The binder, a nanobody, covers a helical surface of the flagellar protein FliT, where leucines and threonines lie among glutamines and charged side chains. Every structure and outcome described here comes from a model's prediction, and none from an experiment.

Target sequence: MSVLKQCVDECRQCARLFRLGRDVEAALTMVDVFDEAQRLLSTAPRDIQLKWTQVLTHMLECQERQDWLGLADFMEYESVDLLESVQV

Starting binder: QVQLVESGGGMVQPGGSLRLSCAASGFTSIYSVDSWVRRAPGKGPEWVSDISLLTGTIYYADSVKGRFTISRDNAKNTLYLQMNSLKPEDTALYYCVKIQFSGYSYTESWGQGTQVTVSS

Modelled complex:
């Protein structure tokens, strides 16, 4: 299993934790997921790196207003879509 | 709104160095990417380098890797581009660009540009 595919799975797991109301556990996992995603995308084309900054910004804005379900949606869909776009 | 003022351009011989500066004023946030973009005569824009304030990630175009260094002084809200080993093909109008993200959208703010001319 590729490191990138493993990161995708972790994004989905983290989103599931938010949706289950396990916010503290999800938030701790999210830090590791963001670090890994950022590292994987750091060598991607410029457009992809800019999109990651945009998606990350939105998720942090969700966190600031405690919109955990919005955060989970972005993590499961927008983050995963971006990571999968560089896979092949 | 954000205002960007570039400085540090000029004429230099091949192999020389210049340091460009871009002072930002107005509202700024950490959800942003600062960029240097150049436009050579008769050519479209080329994104030379980016630095993300949020992630710290830096990008360089292949044409400038190893010769140019992007940096920031956060206390002065100033972006820099150190240009070494300059070549005639680096001749261009260099713009400072700030991309600020919010939700699903972003804004781009551009400076007026500073001219760099590399000739013998």
């Amino acid at each position: 299993m590729s490191v990138l595919k493993q990161c995708v799975d972790e994004c989905r797991q983290c989103a599931r934790l938010f949706r289950l109301g396990r916010d503290v556990e999800a938030a701790l996992t999210m830090v590791d997921v963001f670090d890994e995603a950022q590292r994987l995308l750091s060598t991607a084309p410029r457009d992809i790196q800019l999109k990651w900054t945009q998606v990350l910004t939105h998720m942090l804005e969700c966190q600031e207003r405690q919109d955990w379900l919005g955060l989970a949606d972005f993590m499961e869909y927008e983050s995963v879509d971006l990571l999968e776009s560089v896979q092949v | 709104q954000v205002q960007l003022v570039e400085s540090g351009g000029g004429m230099v011989q091949p192999g020389g160095s210049l340091r460009l500066s871009c002072a930002a004023s107005g509202f700024t946030s950490i959800y942003s990417v600062d960029s240097w973009v150049r436009r050579a005569p008769g050519k479209g824009p080329e994104w030379v380098s980016d630095i993300s304030l949020l992630t710290g990630t830096i990008y360089y175009a292949d044409s400038v890797k190893g010769r140019f260094t992007i940096s920031r002084d956060n206390a002065k809200n100033t972006l820099y581009l150190q240009m070494n080993s300059l070549k005639p093909e680096d001749t261009a109008l260099y713009y400072c660009v700030k991309i600020q993200f919010s939700g699903y959208s972003y804004t781009e703010s551009w400076g007026q540009g500073t001219q760099v001319t590399v000739s013998s």

Residues are numbered sequentially along each chain, without an antibody numbering scheme. At the start, binder W47, D50 and Y59 gather around target R46, while binder Y31, V33, L54 and F101 cover the target from L50 to E64. Each mutant is made from the incumbent, the best design so far, and compared with it.

## Mutant 1: Y31R

Introducing Y31R into the binder greatly decreases its predicted affinity. In CDR1, Y31 lies against target T57 and L60 and hydrogen-bonds to E64. With arginine, the model cannot place the binder reliably. A charge complementary to E64 apparently does not make up for the ring.

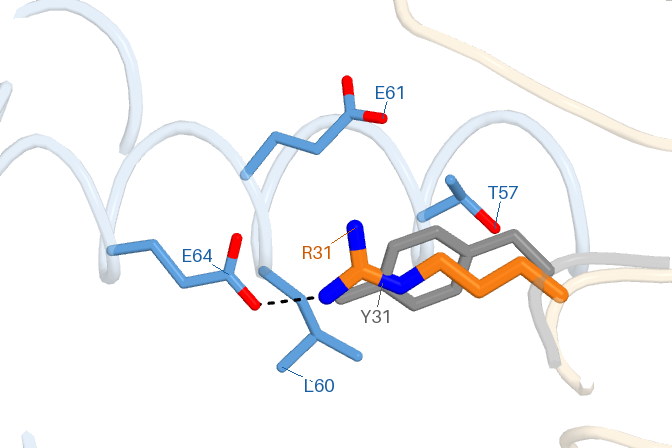
Y31R, with the old side chain in gray, the new one in orange, and target T57, L60, E61 and E64 in blue. The close-ups each come from a single predicted structure, whose polar contacts are dashed; the text follows the consensus of the predictions, so the two can differ.

## Mutant 2: G103R

By the model's reckoning, the G103R variant is a far weaker binder than the incumbent. This CDR3 glycine hydrogen-bonds through its backbone to target E61, and the mutant has no dependable docked structure. The loop may need glycine's small size or flexibility.

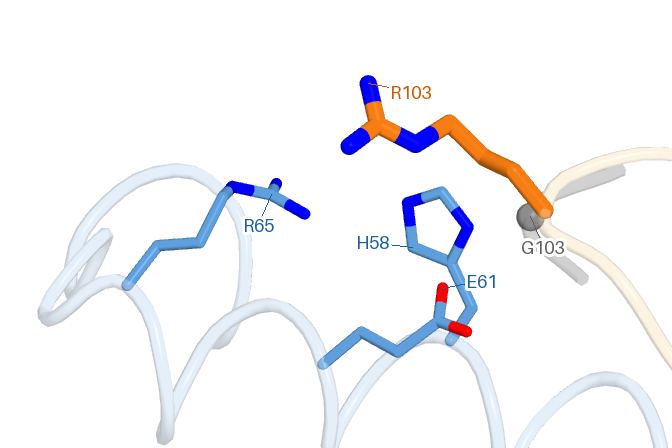
G103R beside target H58, E61 and R65.

## Mutant 3: S102E

The expectation is that S102E weakens binding severely. S102, in CDR3, only grazes target E61, yet replacing it leaves the binding mode uncertain. A larger side chain may disturb the loop, and repulsion between the glutamates could add to the cost.

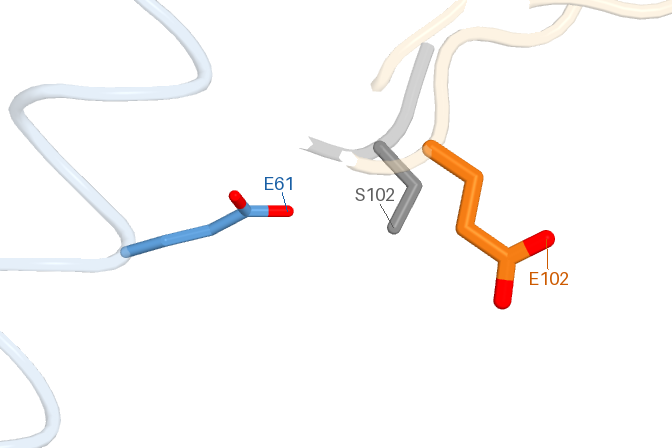
S102E beside target E61.

## Mutant 4: Y31A

It seems from the prediction that Y31A is highly unfavorable to binding. Alanine has neither the ring that covers target T57 and L60 nor the hydroxyl that reaches E64, and no convincing complex emerges. This suggests that the tyrosine side chain helps anchor the binder.

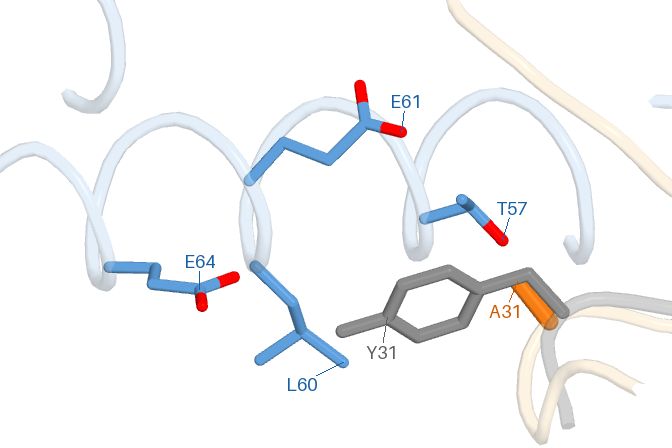
Y31A with target T57, L60, E61 and E64.

## Mutant 5: Y104W

Y104W, compared with the incumbent, is predicted to reduce affinity. In CDR3, Y104 rests on target H58 and F74 and makes a backbone hydrogen bond to Q54. The mutant's placement is uncertain. Tryptophan keeps the aromatic character but may be too bulky here.

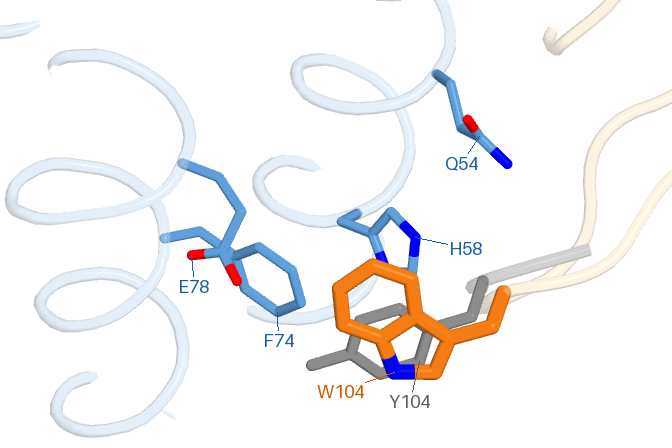
Y104W with target Q54, H58, F74 and E78.

## Mutant 6: Y59W

The binder with Y59W is a stronger predicted hit than the incumbent. Either ring at this CDR2 position lies against target R46, but the broader indole plausibly suits arginine's flat, charged end better. Elsewhere, binder S52 gains a hydrogen bond to target T53, while binder Y104 loses its backbone bond to target Q54. Y59W is carried forward.

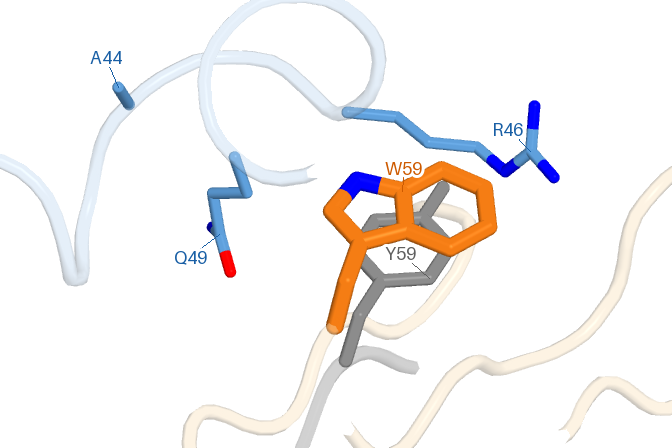
Y59W with target A44, R46 and Q49.

## Mutant 7: Y31R

Introducing Y31R, now alongside W59, decreases the computed affinity. Arginine keeps contact with target T57 and forms salt bridges to E61 and E64, but gives up the tyrosine's packing against L60 and E64. Surface salt bridges compete with water and may not repay that loss.

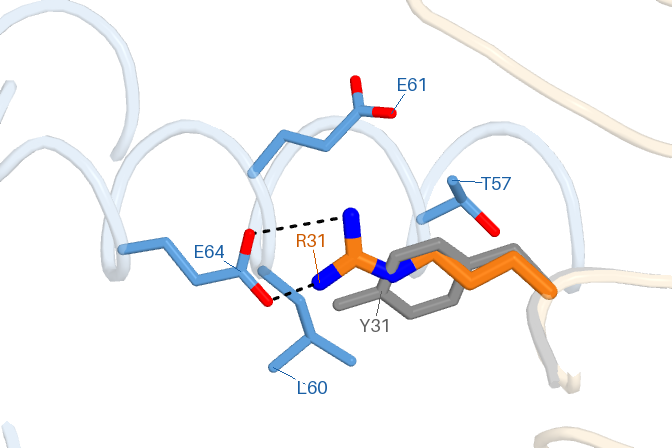
Y31R near target T57, L60, E61 and E64.

## Mutant 8: S102V

By the model's reckoning, the S102V variant binds more weakly than the incumbent. Serine's glancing contact with target E61 disappears, and valine finds no lasting partner. Since both charged and nonpolar replacements fare worse, size or loop shape may be what matters.

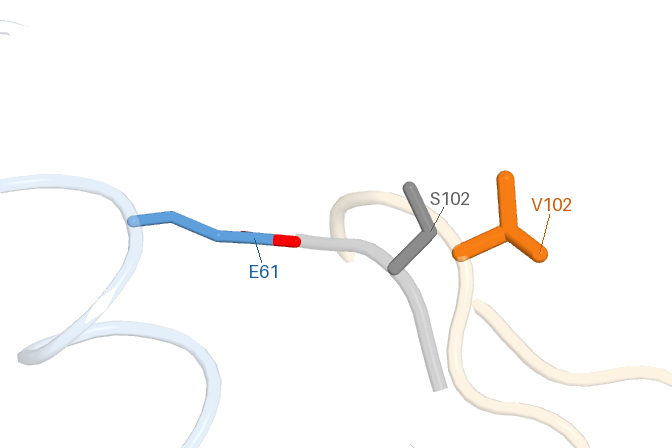
S102V beside target E61.

## Mutant 9: F101W

The expectation is that F101W weakens binding. F101, in CDR3, spans target T53, Q54 and T57, whereas tryptophan keeps only T53 and Q54. The smaller ring probably fits this stretch of helix better.

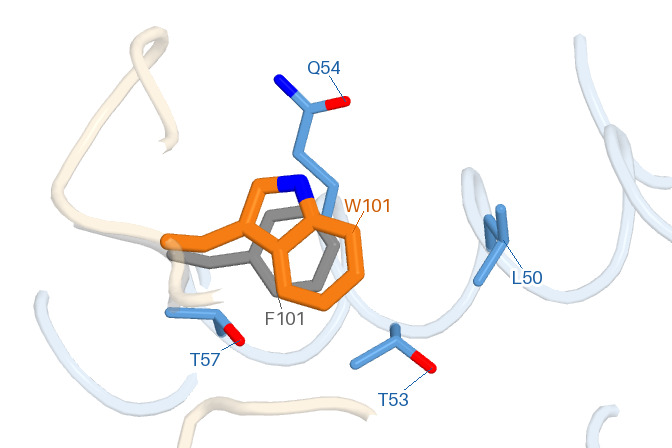
F101W with target L50, T53, Q54 and T57.

## Mutant 10: S35Y

Placed in the incumbent, S35Y appears strongly unfavorable to modelled binding. S35, at the end of CDR1, just brushes target R46, and the mutant cannot be docked with confidence. A tyrosine might crowd the binder residues already surrounding that arginine.

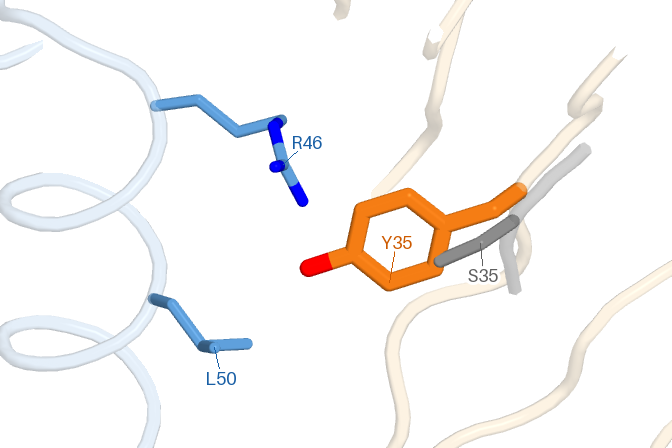
S35Y with target R46 and L50.

## Mutant 11: S32Y

S32Y is predicted to reduce affinity relative to the incumbent. Neither residue at this CDR1 position holds a contact with the target, so the effect is probably indirect. Binder Y104 regains its backbone bond to target Q54 but leaves H58, and target T53 loses both its hydrogen bond with binder S52 and its packing with binder L54.

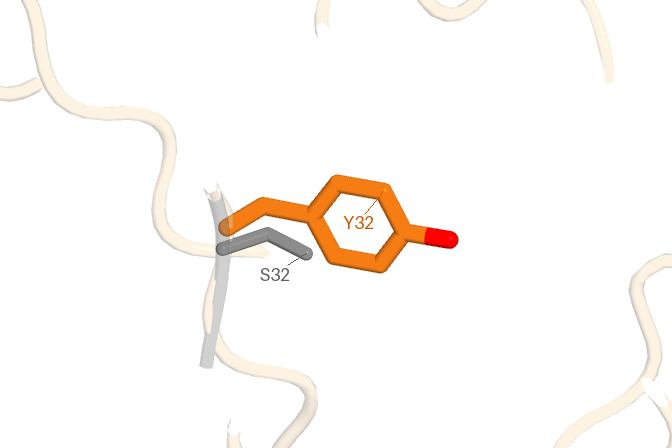
S32Y, with no target residue close enough to be drawn.

## Mutant 12: Y106V

The binder with Y106V is a stronger computed hit than the incumbent. This CDR3 tyrosine has no stable target partner, and valine only skims target Q54. Packing is lost between binder L54 and target T57, and between binder Y104 and target F74. These contacts do not explain the gain. Y106V joins Y59W in the incumbent.

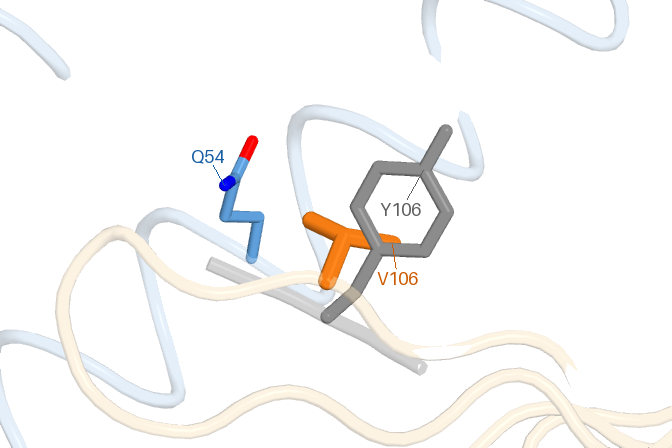
Y106V beside target Q54.

## Mutant 13: T57W

Introducing T57W into the binder leaves its predicted affinity about unchanged. The binder's own T57, in CDR2, makes only faint contact with target Q38, S42 and Q49. Tryptophan settles against S42 and Q49, but covering these polar residues seems to add little. The incumbent stays.

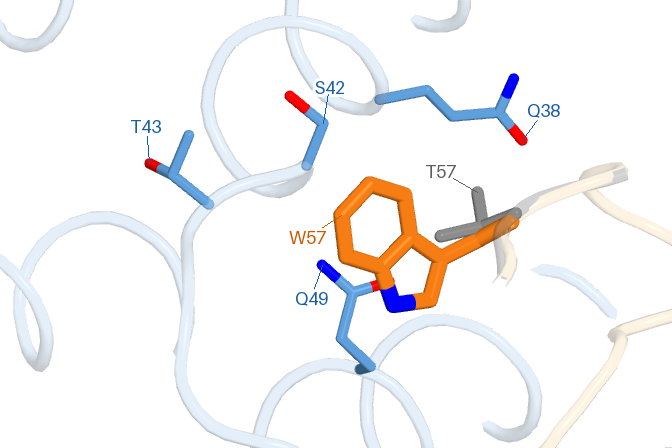
Binder T57W with target Q38, S42, T43 and Q49.

## Mutant 14: S52N

By the model's reckoning, the S52N variant is a stronger binder than the incumbent. Both residues hydrogen-bond from CDR2 to target T53, although binder V33 and L54 now lose their packing against it. Asparagine's longer reach may give better bond geometry, but the contacts alone do not account for the result. S52N is kept.

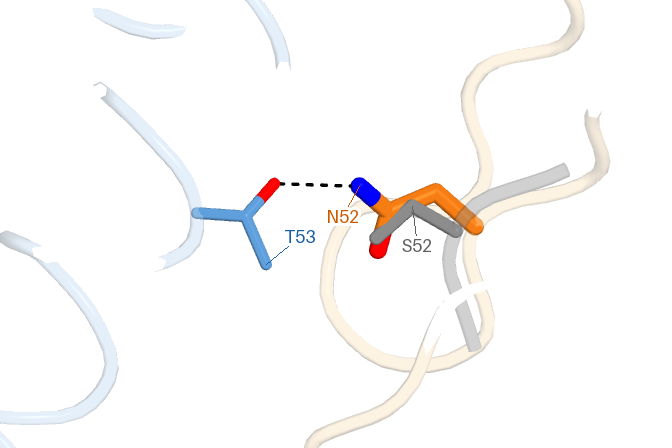
S52N beside target T53.

## Mutant 15: G103M

The expectation is that G103M weakens binding. In the incumbent, the glycine backbone hydrogen-bonds to both target H58 and E61. Methionine lies against H58, E61 and R65 but keeps only the bond to E61, and binder Y104 loses contact with target H58. As with arginine, a side chain may hinder the loop's close approach.

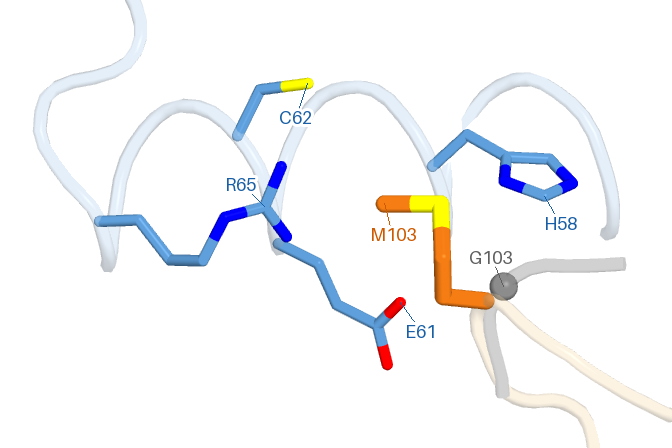
G103M with target H58, E61, C62 and R65.

## Mutant 16: T57W

Placed in the current incumbent, T57W appears favorable to modelled binding. Where threonine scarcely reaches target Q38 and Q49, tryptophan nestles against Q38, L41, S42, Q49 and W52 and hydrogen-bonds to the Q38 backbone. Only S52N distinguishes this design from mutant 13, so binder N52 may position the loop to let the indole reach the nonpolar residues. T57W is carried forward.

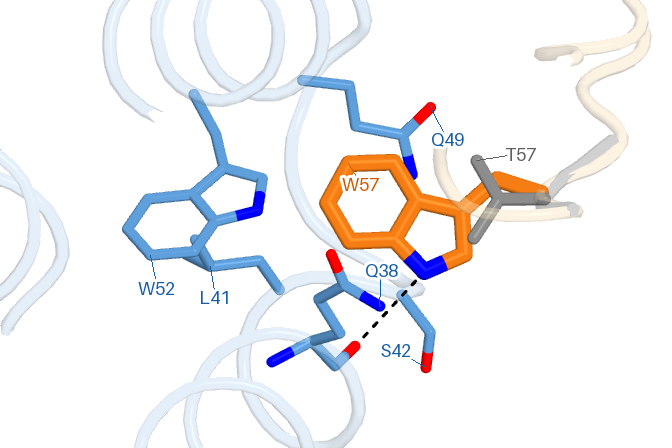
Binder T57W with target Q38, L41, S42, Q49 and W52.

## Mutant 17: W57Y

W57Y, compared with the incumbent, is predicted to reduce affinity. Tyrosine still meets target Q38 and S42 but loses L41, Q49, W52 and the bond to the Q38 backbone. The site seems to reward the indole's breadth and its NH donor.

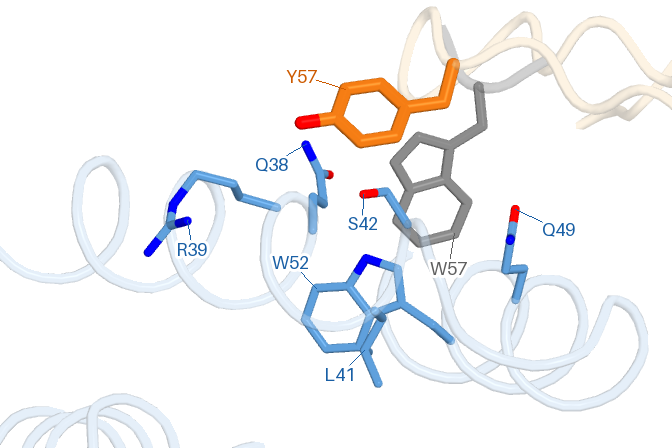
W57Y with target Q38, R39, L41, S42, Q49 and W52.

## Mutant 18: Y104S

The binder with Y104S is predicted to be a hit comparable to the incumbent. Tyrosine's contact with target H58 gives way to a backbone hydrogen bond to target Q54, perhaps an even trade. The incumbent keeps Y104.

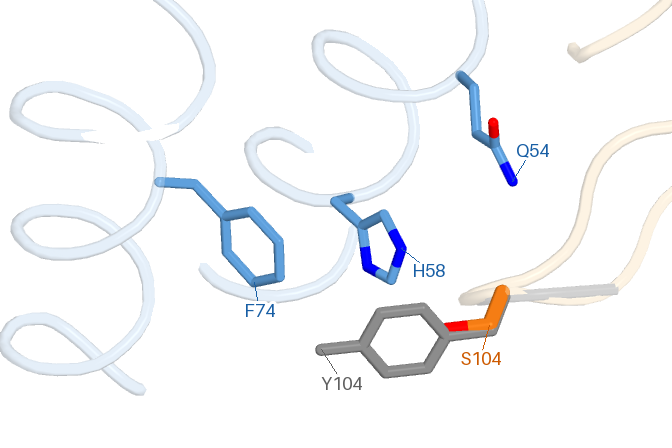
Y104S with target Q54, H58 and F74.

## The final design

The best design is mutant 16, carrying S52N, T57W, Y59W and Y106V. It is predicted to bind far better than the starting nanobody, and its interface is modelled with confidence.

Final binder: QVQLVESGGGMVQPGGSLRLSCAASGFTSIYSVDSWVRRAPGKGPEWVSDINLLTGWIWYADSVKGRFTISRDNAKNTLYLQMNSLKPEDTALYYCVKIQFSGYSVTESWGQGTQVTVSS

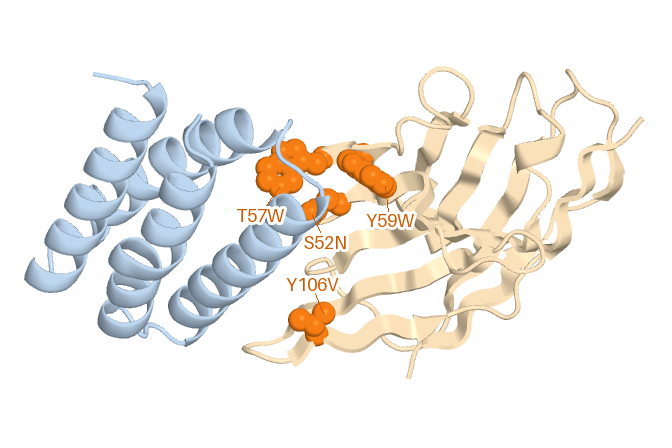
The final complex, with the target in pale blue, the binder in pale orange and the side chains that differ from the start as orange spheres.

## What this target wants

The predictions favor aromatic side chains matched to particular patches: binder Y31 against target T57, L60 and E64, and binder F101 across target T53, Q54 and T57. Around target R46, they favor binder W59 alongside W47 and the salt-bridging D50. They also favor the amide of binder N52 at target T53 and, with it present, binder W57 reaching target L41 and W52. Binder V33 and L54 supply nonpolar contacts to the target's leucines, although they, like W47 and D50, remain untested.

In the binder's CDR3, the predictions prefer glycine at 103 for backbone bonds to target H58 and E61, serine at 102 and valine at 106, while 104 accepts tyrosine or serine. They argue against trading the Y31 ring for a charge or a methyl group, shrinking W57 to tyrosine, and adding bulk at binder positions 32, 35 or 101 through 104.